The starting design is a 71-residue helical minibinder that rests its first and third helices against a DUF2384 domain-containing protein from a Nanoarchaeota archaeon. Nothing here is measured: every structure and every effect on binding is a model's prediction.

Target sequence: MDKNYSLENVYTVAGESLSKVLDAYFHKDKEALVTWFYDSNNKALGKSPHDFCQEGHQYNLECILIDLITGNLGL

Starting binder: SSRTIRRIIREIIRAAIDNDPDAVVRLFRELVRYVGAGSRRARRALRRLLAFLRGRISPEVIEALRSIVDQ

Structure prediction before any mutation:
Amino acid sequence: MDKNYSLENVYTVAGESLSKVLDAYFHKDKEALVTWFYDSNNKALGKSPHDFCQEGHQYNLECILIDLITGNLGL
Amino acid sequence: SSRTIRRIIREIIRAAIDNDPDAVVRLFRELVRYVGAGSRRARRALRRLLAFLRGRISPEVIEALRSIVDQ
């Protein structure tokens, strides 16, 4: 497997829907997004966001980010 | 339901990224209708969403959204 930590790979792994939320969440700070996406020390997920998405949990990650943005509005 | 609330918020974020301010306002009004304008918890969450959007959309649109919350 490629060890490409590029923004393009982030969008490929995350998929279109999650990618839009990621761009919004990081305010287009692409270096922060890439750093975060591959950081295995993410305590909320217990693994890197990359691995979380590779396991097919893009939708769940999207929901987590939306809840963080709104402080769990409606929960 | 929280599923409906999350869907509307996701659509608002997408509309903001796509520079569709009419959709942002329309969807935000729908969101306020679902969460209830009288709840202090809902108002706080809506203000957090507004703060998030401030860097994404024009100040004029932000003011329109703020007035919806204050109604």
């Amino acid at each position: 497997m490629d060890k490409n930590y590029s923004l393009e790979n982030v969008y490929t792994v995350a998929g279109e829907s999650l990618s839009k939320v990621l761009d919004a969440y990081f305010h287009k700070d692409k270096e922060a997004l890439v750093t975060w996406f591959y950081d295995s020390n993410n305590k909320a997920l217990g693994k890197s966001p990359h691995d979380f998405c590779q396991e097919g949990h893009q939708y769940n990650l999207e929901c987590i980010l939306i809840d963080l943005i709104t402080g769990n509005l409606g929960l | 339901s929280s599923r409906t609330i999350r869907r509307i918020i996701r659509e608002i974020i997408r509309a903001a990224i796509d520079n569709d301010p009419d959709a942002v306002v329309r969807l935000f009004r729908e969101l306020v209708r679902y969460v209830g304008a009288g709840s202090r918890r809902a108002r706080r969450a809506l203000r957090r969403l507004l703060a998030f959007l401030r860097g994404r959309i024009s100040p004029e649109v932000i003011e329109a959204l703020r007035s919806i919350v204050d109604q």

On the binder's first helix, Ile9 lies against target Ile66 and Thr70, while Arg6, Arg10 and Asp18 form salt bridges with target Asp67, Glu62 and Lys20, respectively. On its third helix, Phe52 nestles among target Ala24, Tyr25 and Ile69, and Arg56 in the following loop reaches target Ala24 and His27. Each mutant carries replacements in the binder and is built from, and compared with, the best design so far.

## Mutant 1

Problem: Estimate whether p.Ile9Gln + p.Phe52Met + p.Arg56His improves, impairs or maintains binding.

Solution: It is predicted to impair binding. The binder trades nonpolar Ile9 for a polar residue, loses the Phe52 ring, and shortens the side chain that hydrogen-bonds to target Ala24 and His27. The mutant cannot be placed reliably on the target, so its contacts are unknown and no single replacement takes the blame.

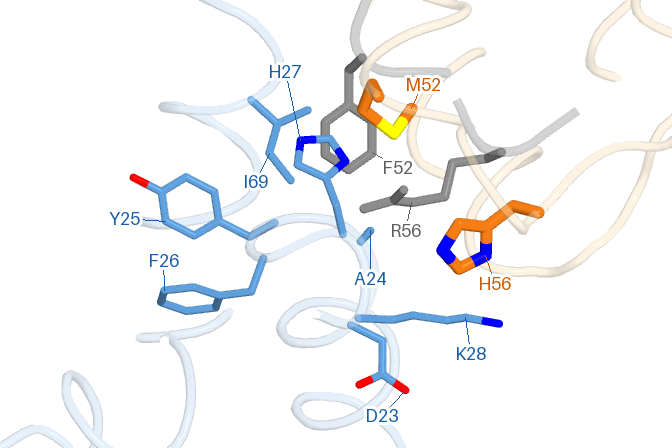
Binder p.Arg56His + p.Phe52Met near target Ala24, Tyr25, His27 and Ile69, with old side chains gray, new ones orange and target residues blue. Throughout, dashed lines are the polar contacts of just the one model drawn; the discussion ignores those that don't recur across predictions.

## Mutant 2

Problem: What is the expected affinity change for p.Arg10His + p.Arg41Glu + p.Arg56Lys?

Solution: None to speak of is expected, although the binder sits differently. Its His10 gives up the salt bridge to target Glu62 but meets Ile66 and hydrogen-bonds to Asp67, which may compensate. Binder Lys56 keeps only the packing against target Ala24, and Glu41 loses a faint contact with target Leu75.

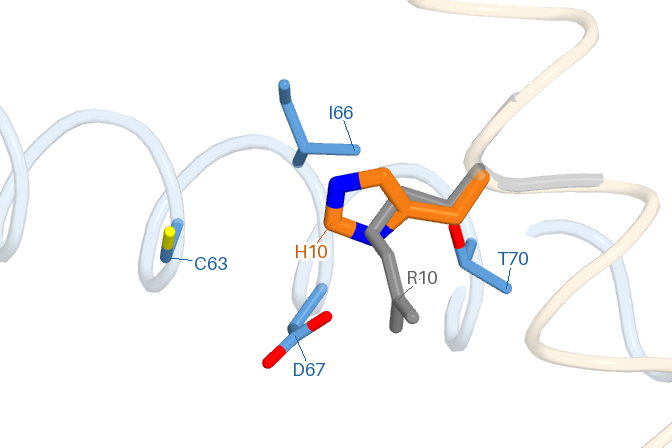
Binder p.Arg10His near target Ile66 and Asp67, with the old binder overlaid on the new pose.

## Mutant 3

Problem: If the binder carried p.Asp18Phe + p.Arg48Met + p.Phe52Ile, would binding get stronger?

Solution: No, it is predicted to weaken. Binder Phe18 cannot form aspartate's salt bridge with target Lys20. Also gone are the arginine lying against target Thr70 and Gly71 and the ring beside Tyr25. Any of these losses could matter, but there is no trustworthy pose to inspect.

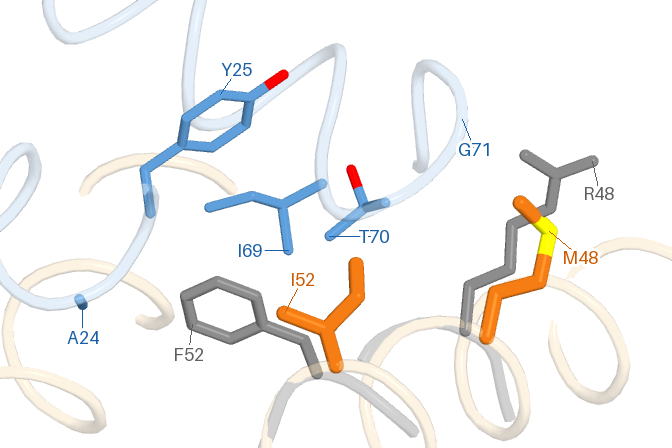
Binder p.Phe52Ile + p.Arg48Met, overlaid on the earlier pose, near target Tyr25, Ile69 and Thr70.

## Mutant 4

Problem: Is p.Val35Arg + p.Gly55Asn a poorer binder than the best design so far?

Solution: No, it is modelled as equivalent. On the binder's second helix, Val35 rests on target Leu73, whereas Arg35 only grazes Leu75. Binder loop position 55 brushes target His27 either way. The pose shifts, and target Asp67 pairs with binder Arg10 instead of Arg6, so gains and losses may cancel.

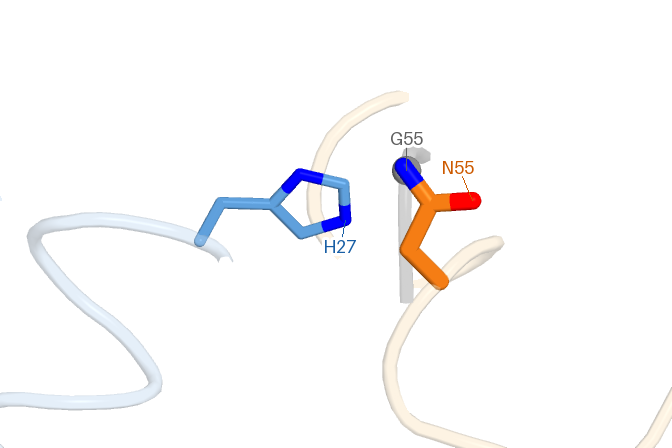
Binder p.Gly55Asn beside target His27.

## Mutant 5

Problem: Does p.Ile17Val + p.Leu49His sacrifice binding strength?

Solution: Yes, predicted strength falls, and no dependable pose emerges. Beforehand, binder Ile17 touches target Lys20 and Ala24, and binder Leu49 touches target Thr70. Valine merely trims a carbon, while histidine puts a polar ring in place of a greasy side chain. That makes histidine the likelier culprit, though this is an inference.

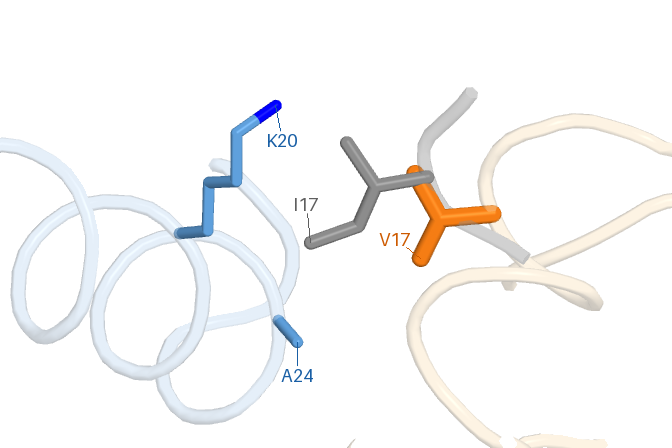
Binder p.Ile17Val, overlaid on the earlier pose, near target Lys20 and Ala24.

## Mutant 6

Problem: Estimate whether p.Arg14Lys + p.Ala45Glu improves, impairs or maintains binding.

Solution: It is predicted to maintain binding, in a different pose. Binder position 14 leaves target Lys20 for Val21 and Ile66, and its lysine finds an opposite charge in target Glu62. Binder position 45 moves from target Leu73 to Leu75. The rearrangement brings no net advantage.

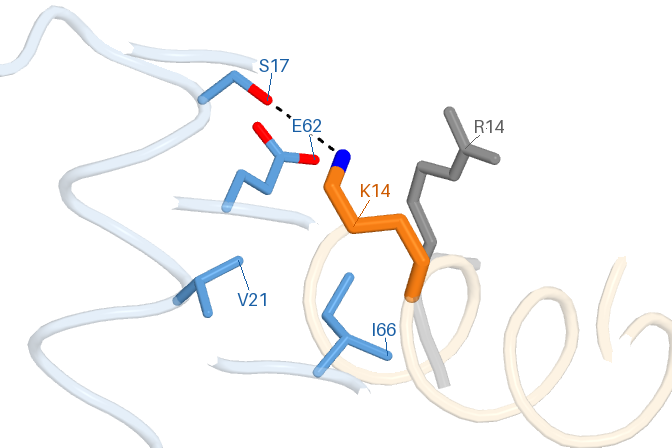
Binder p.Arg14Lys near target Val21, Glu62 and Ile66, with the old binder overlaid on the new pose.

## Mutant 7

Problem: What affinity change is expected for p.Ser2Ile + p.Ile5Thr?

Solution: Essentially none is predicted. Binder Ile2 touches target Gly74 as serine does, while the smaller Thr5 keeps target Leu73 but releases Gly74. Binder Arg14 and Arg56 also stop packing against target Lys20 and Ala24, respectively. The start of the first helix appears tolerant.

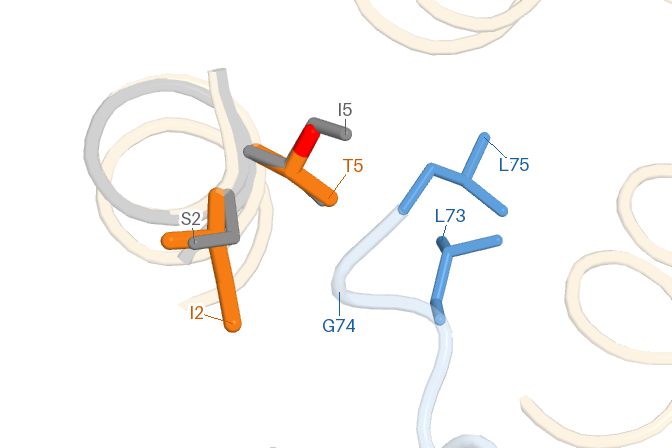
Binder p.Ser2Ile + p.Ile5Thr beside target Leu73, Gly74 and Leu75.

## Mutant 8

Problem: Would p.Arg41Met + p.Arg48Leu + p.Phe52Leu make binding stronger?

Solution: No, computed binding weakens, and the pose is uncertain. The binder's third helix loses arginines near target Leu75 and Thr70, along with the ring against Ala24, Tyr25 and Ile69. Methionine, isoleucine and leucine at binder position 52 all appear in poorer mutants. This suggests that greasiness cannot substitute for a broad aromatic face, although each comes with other replacements.

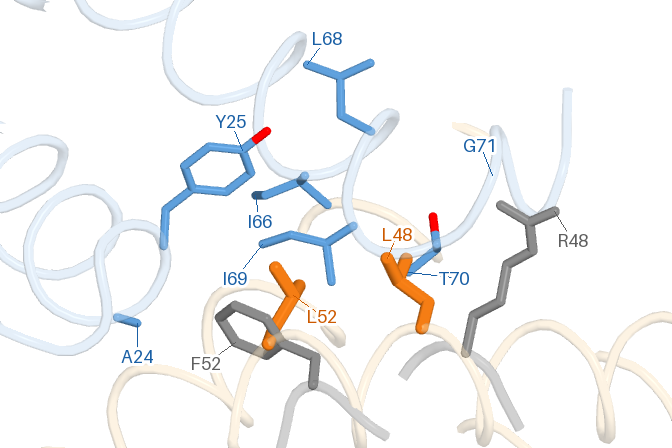
Binder p.Phe52Leu + p.Arg48Leu, overlaid on the earlier pose, near target Tyr25, Ile69, Thr70 and Gly71.

## Mutant 9

Problem: Is p.Ala45Leu + p.Gly55Asp a poorer binder than the best design so far, still the starting one?

Solution: No, it is predicted to be better, and both replacements carry forward. Binder Ala45 rests against target Leu73, whereas Leu45 just grazes Thr70. Binder Asp55, like glycine, only brushes target His27, and binder Ile5 loses target Leu73. These contacts do not explain the gain.

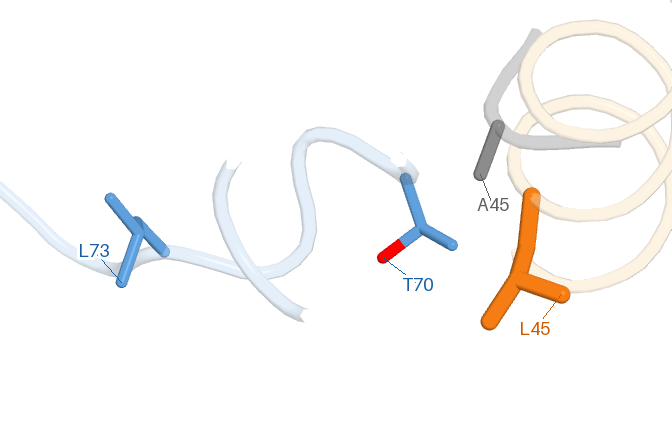
Binder p.Ala45Leu near target Thr70 and Leu73.

## Mutant 10

Problem: Does p.Arg6Trp + p.Asp55Gln sacrifice binding strength?

Solution: No, modelled strength is preserved, with the binder positioned differently. Its Arg6 lies against target Cys63 and pairs with Asp67, while Trp6 instead meets target Thr70 and Leu75. The large ring's packing may offset the lost salt bridge. Binder position 55 still skims target His27.

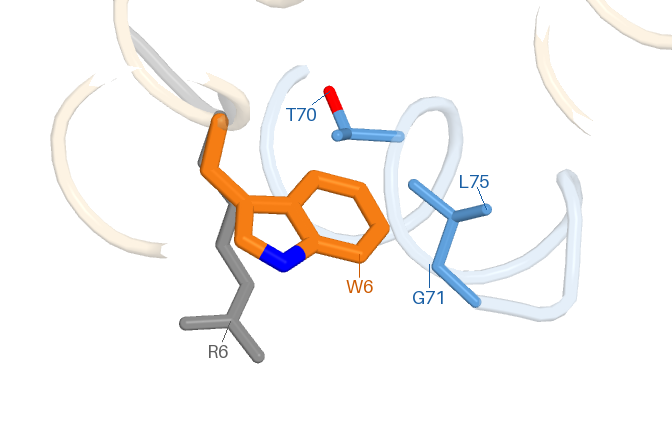
Binder p.Arg6Trp near target Thr70, Gly71 and Leu75, with the old binder overlaid on the new pose.

## Mutant 11

Problem: Estimate whether p.Ser2Leu + p.Thr4Glu improves, impairs or maintains binding.

Solution: It is expected to maintain binding. Neither original residue has a lasting target contact in the best design so far. Binder Leu2 just reaches target Asn72, and binder Glu4 stays free. A new hydrogen bond from binder Arg41 to the target's Gly74 backbone brings no evident benefit.

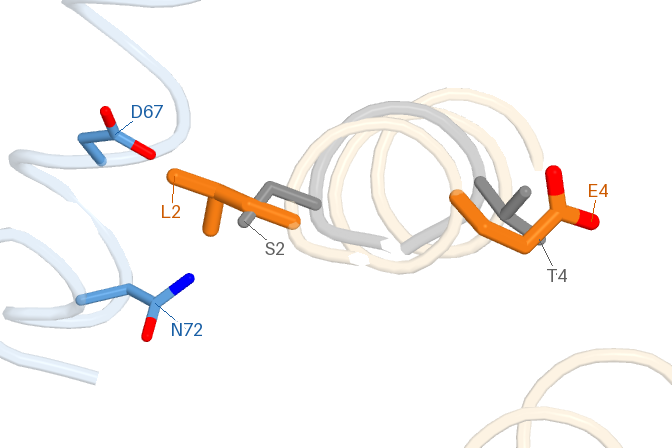
Binder p.Ser2Leu + p.Thr4Glu with target Asp67 and Asn72.

## Mutant 12

Problem: What is the expected affinity change for p.Ile17Val + p.Asn19Asp + p.Val69Leu?

Solution: An increase is predicted, and all three replacements are kept. Binder Ile17 presses against target Lys20, Asp23 and Ala24, while valine only skims Lys20 and Ala24. Binder positions 19, in a loop, and 69, on the fourth helix, have no stable target contact before or after, so the contacts leave the gain unexplained. Valine's acceptance here adds to the suspicion of p.Leu49His in mutant 5.

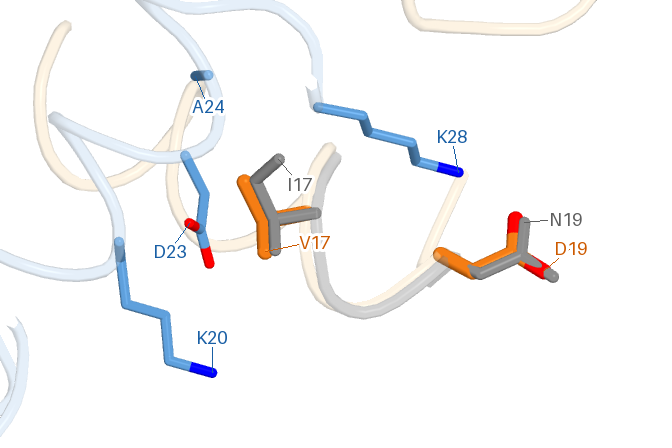
Binder p.Ile17Val + p.Asn19Asp with target Lys20, Asp23, Ala24 and Lys28.

## Mutant 13

Problem: If the binder carried p.Glu11Asp + p.Arg14Ala + p.Gln71Ser, would binding get stronger?

Solution: Yes, it is predicted to get much stronger, and this becomes the best design so far. Binder Ala14 still touches target Lys20, but without setting one positive charge beside another. Binder Arg10 gains a hydrogen bond to target Ser17 and packing against Ile66, and binder Val17 reaches target Asp23. Binder positions 11 and 71 remain off the interface. Alanine plausibly relieves repulsion and crowding, though it is not tested alone.

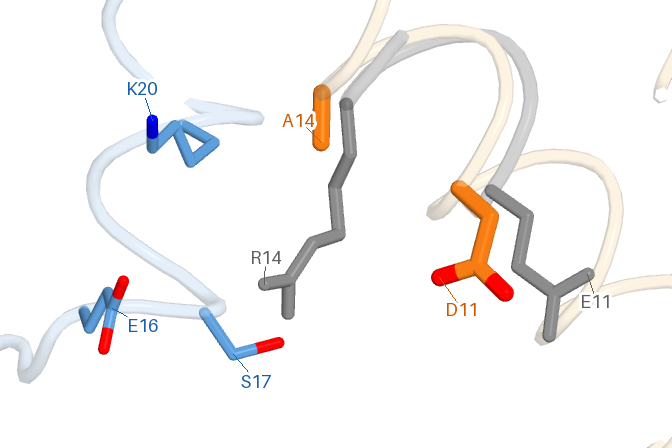
Binder p.Arg14Ala + p.Glu11Asp with target Glu16, Ser17 and Lys20.

## Mutant 14

Problem: Is p.Asp18Thr + p.Arg56Gln a poorer binder than the best design so far?

Solution: Yes, it is modelled as poorer. Binder Thr18 touches target Lys20 but cannot keep the salt bridge. Binder Gln56 retains the hydrogen bond to the target's Ala24 backbone, loses that to Tyr25, and swaps packing against His27 for a hydrogen bond. Binder Asp55 also bonds differently to target His27, no longer using its own backbone. Aspartate's charge, arginine's reach or both probably matter.

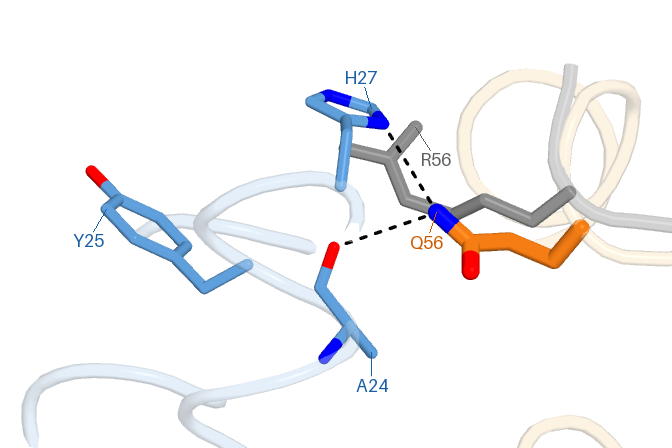
Binder p.Arg56Gln beside target Ala24, Tyr25 and His27.

## Mutant 15

Problem: Does p.Ser2Leu + p.Tyr34Glu + p.Ala51Asp sacrifice binding strength?

Solution: No, predicted strength holds. Binder Leu2 picks up target Leu73, while binder Arg6 and Val17 lose target Ile66 and Asp23, respectively. Positions 34 and 51, on the binder's second and third helices, have no persistent target contact either way, which may be why they accept acids.

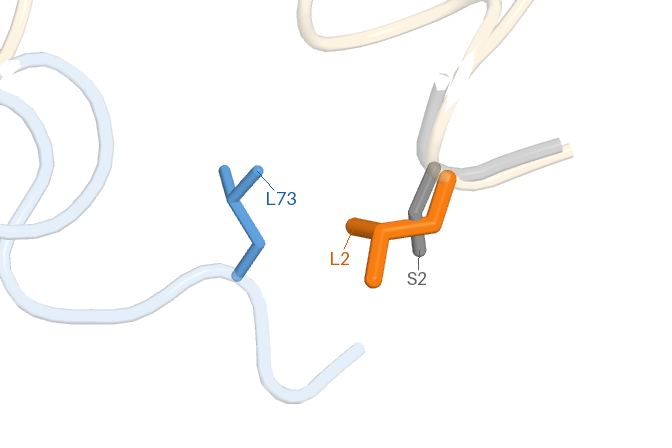
Binder p.Ser2Leu beside target Leu73.

## Mutant 16

Problem: Estimate whether p.Arg3Pro + p.Ala14Asn + p.Arg47Glu improves, impairs or maintains binding.

Solution: It is expected to impair binding. Binder Asn14 still meets target Lys20, but binder Arg10 loses its hydrogen bond to target Ser17, and packing by binder Arg6 and Val17 thins. Binder Ser1 gains a hydrogen bond to target Asp67. The larger asparagine may unsettle its neighbours, but binder Pro3 also drops a faint contact with target Tyr59 and could alter the helix's first turn. Binder position 47 reverses charge while staying off the interface.

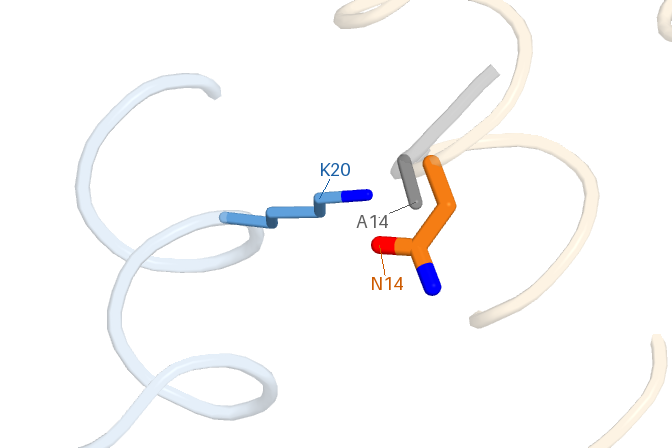
Binder p.Ala14Asn beside target Lys20.

## Mutant 17

Problem: What affinity change is expected for p.Ile9Val + p.Arg10Ile + p.Arg56Tyr?

Solution: A large decrease is predicted. Binder Val9 keeps target Ile66 and Thr70. Binder Ile10 lies against target Glu62 and Ile66, but its side chain cannot hydrogen-bond to Ser17. Binder Tyr56 holds target Ala24 and His27 yet loses the bond to the Tyr25 backbone. Binder Val17 also releases target Asp23, and binder Asp55 loses its backbone bond to target His27. With much of the packing retained, the missing hydrogen bonds are a plausible cause.

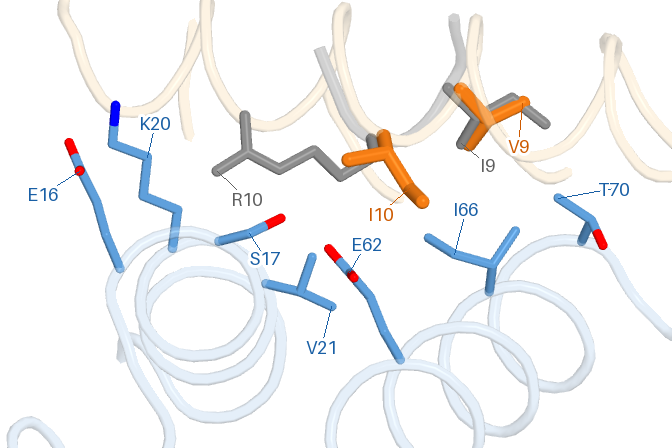
Binder p.Arg10Ile + p.Ile9Val near target Ser17, Glu62, Ile66 and Thr70.

## What the predictions favor

The best design overall is mutant 13, predicted to bind far better than the start, with a confidently modelled interface. It carries p.Glu11Asp + p.Arg14Ala + p.Ile17Val + p.Asn19Asp + p.Ala45Leu + p.Gly55Asp + p.Val69Leu + p.Gln71Ser.

Final binder: SSRTIRRIIRDIIAAAVDDDPDAVVRLFRELVRYVGAGSRRARRLLRRLLAFLRDRISPEVIEALRSILDS

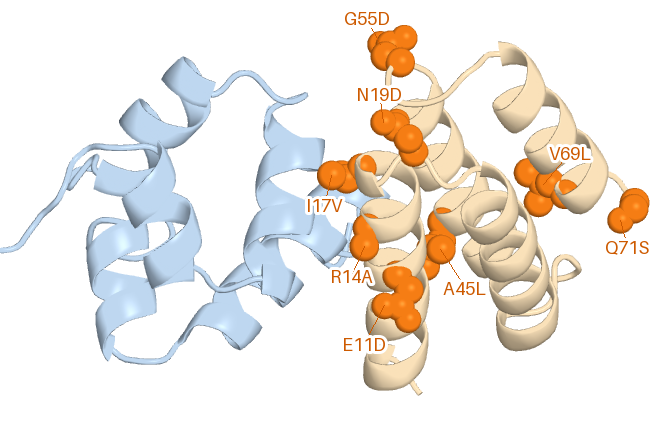
The whole final complex, with the target pale blue, the binder pale orange and side chains that differ from the start as orange spheres.

The predictions favor a nonpolar centre: binder Ile9 against target Ile66 and Thr70, binder Leu45 against that same threonine, and an aromatic Phe52 against target Ala24, Tyr25 and Ile69. Around target Lys20, they favor compact side chains at binder positions 14 and 17 and an acid at 18.

At the edges, they favor long, hydrogen-bonding arginines, particularly binder Arg10 reaching target Ser17 and binder Arg56 holding the target's Ala24 and Tyr25 backbone. Mutant 2 does without both at no predicted cost, but in a different pose. Binder Arg48 bonds to the target's Thr70 backbone, while the salt bridge from binder Arg6 to target Asp67 appears more negotiable.

Because replacements always come in groups, each preference remains an inference. On that footing, the predictions argue against removing the binder's Phe52 ring, putting histidine at its position 49, enlarging its Ala14, or giving up the polar contacts of its Arg10, Asp18 and Arg56.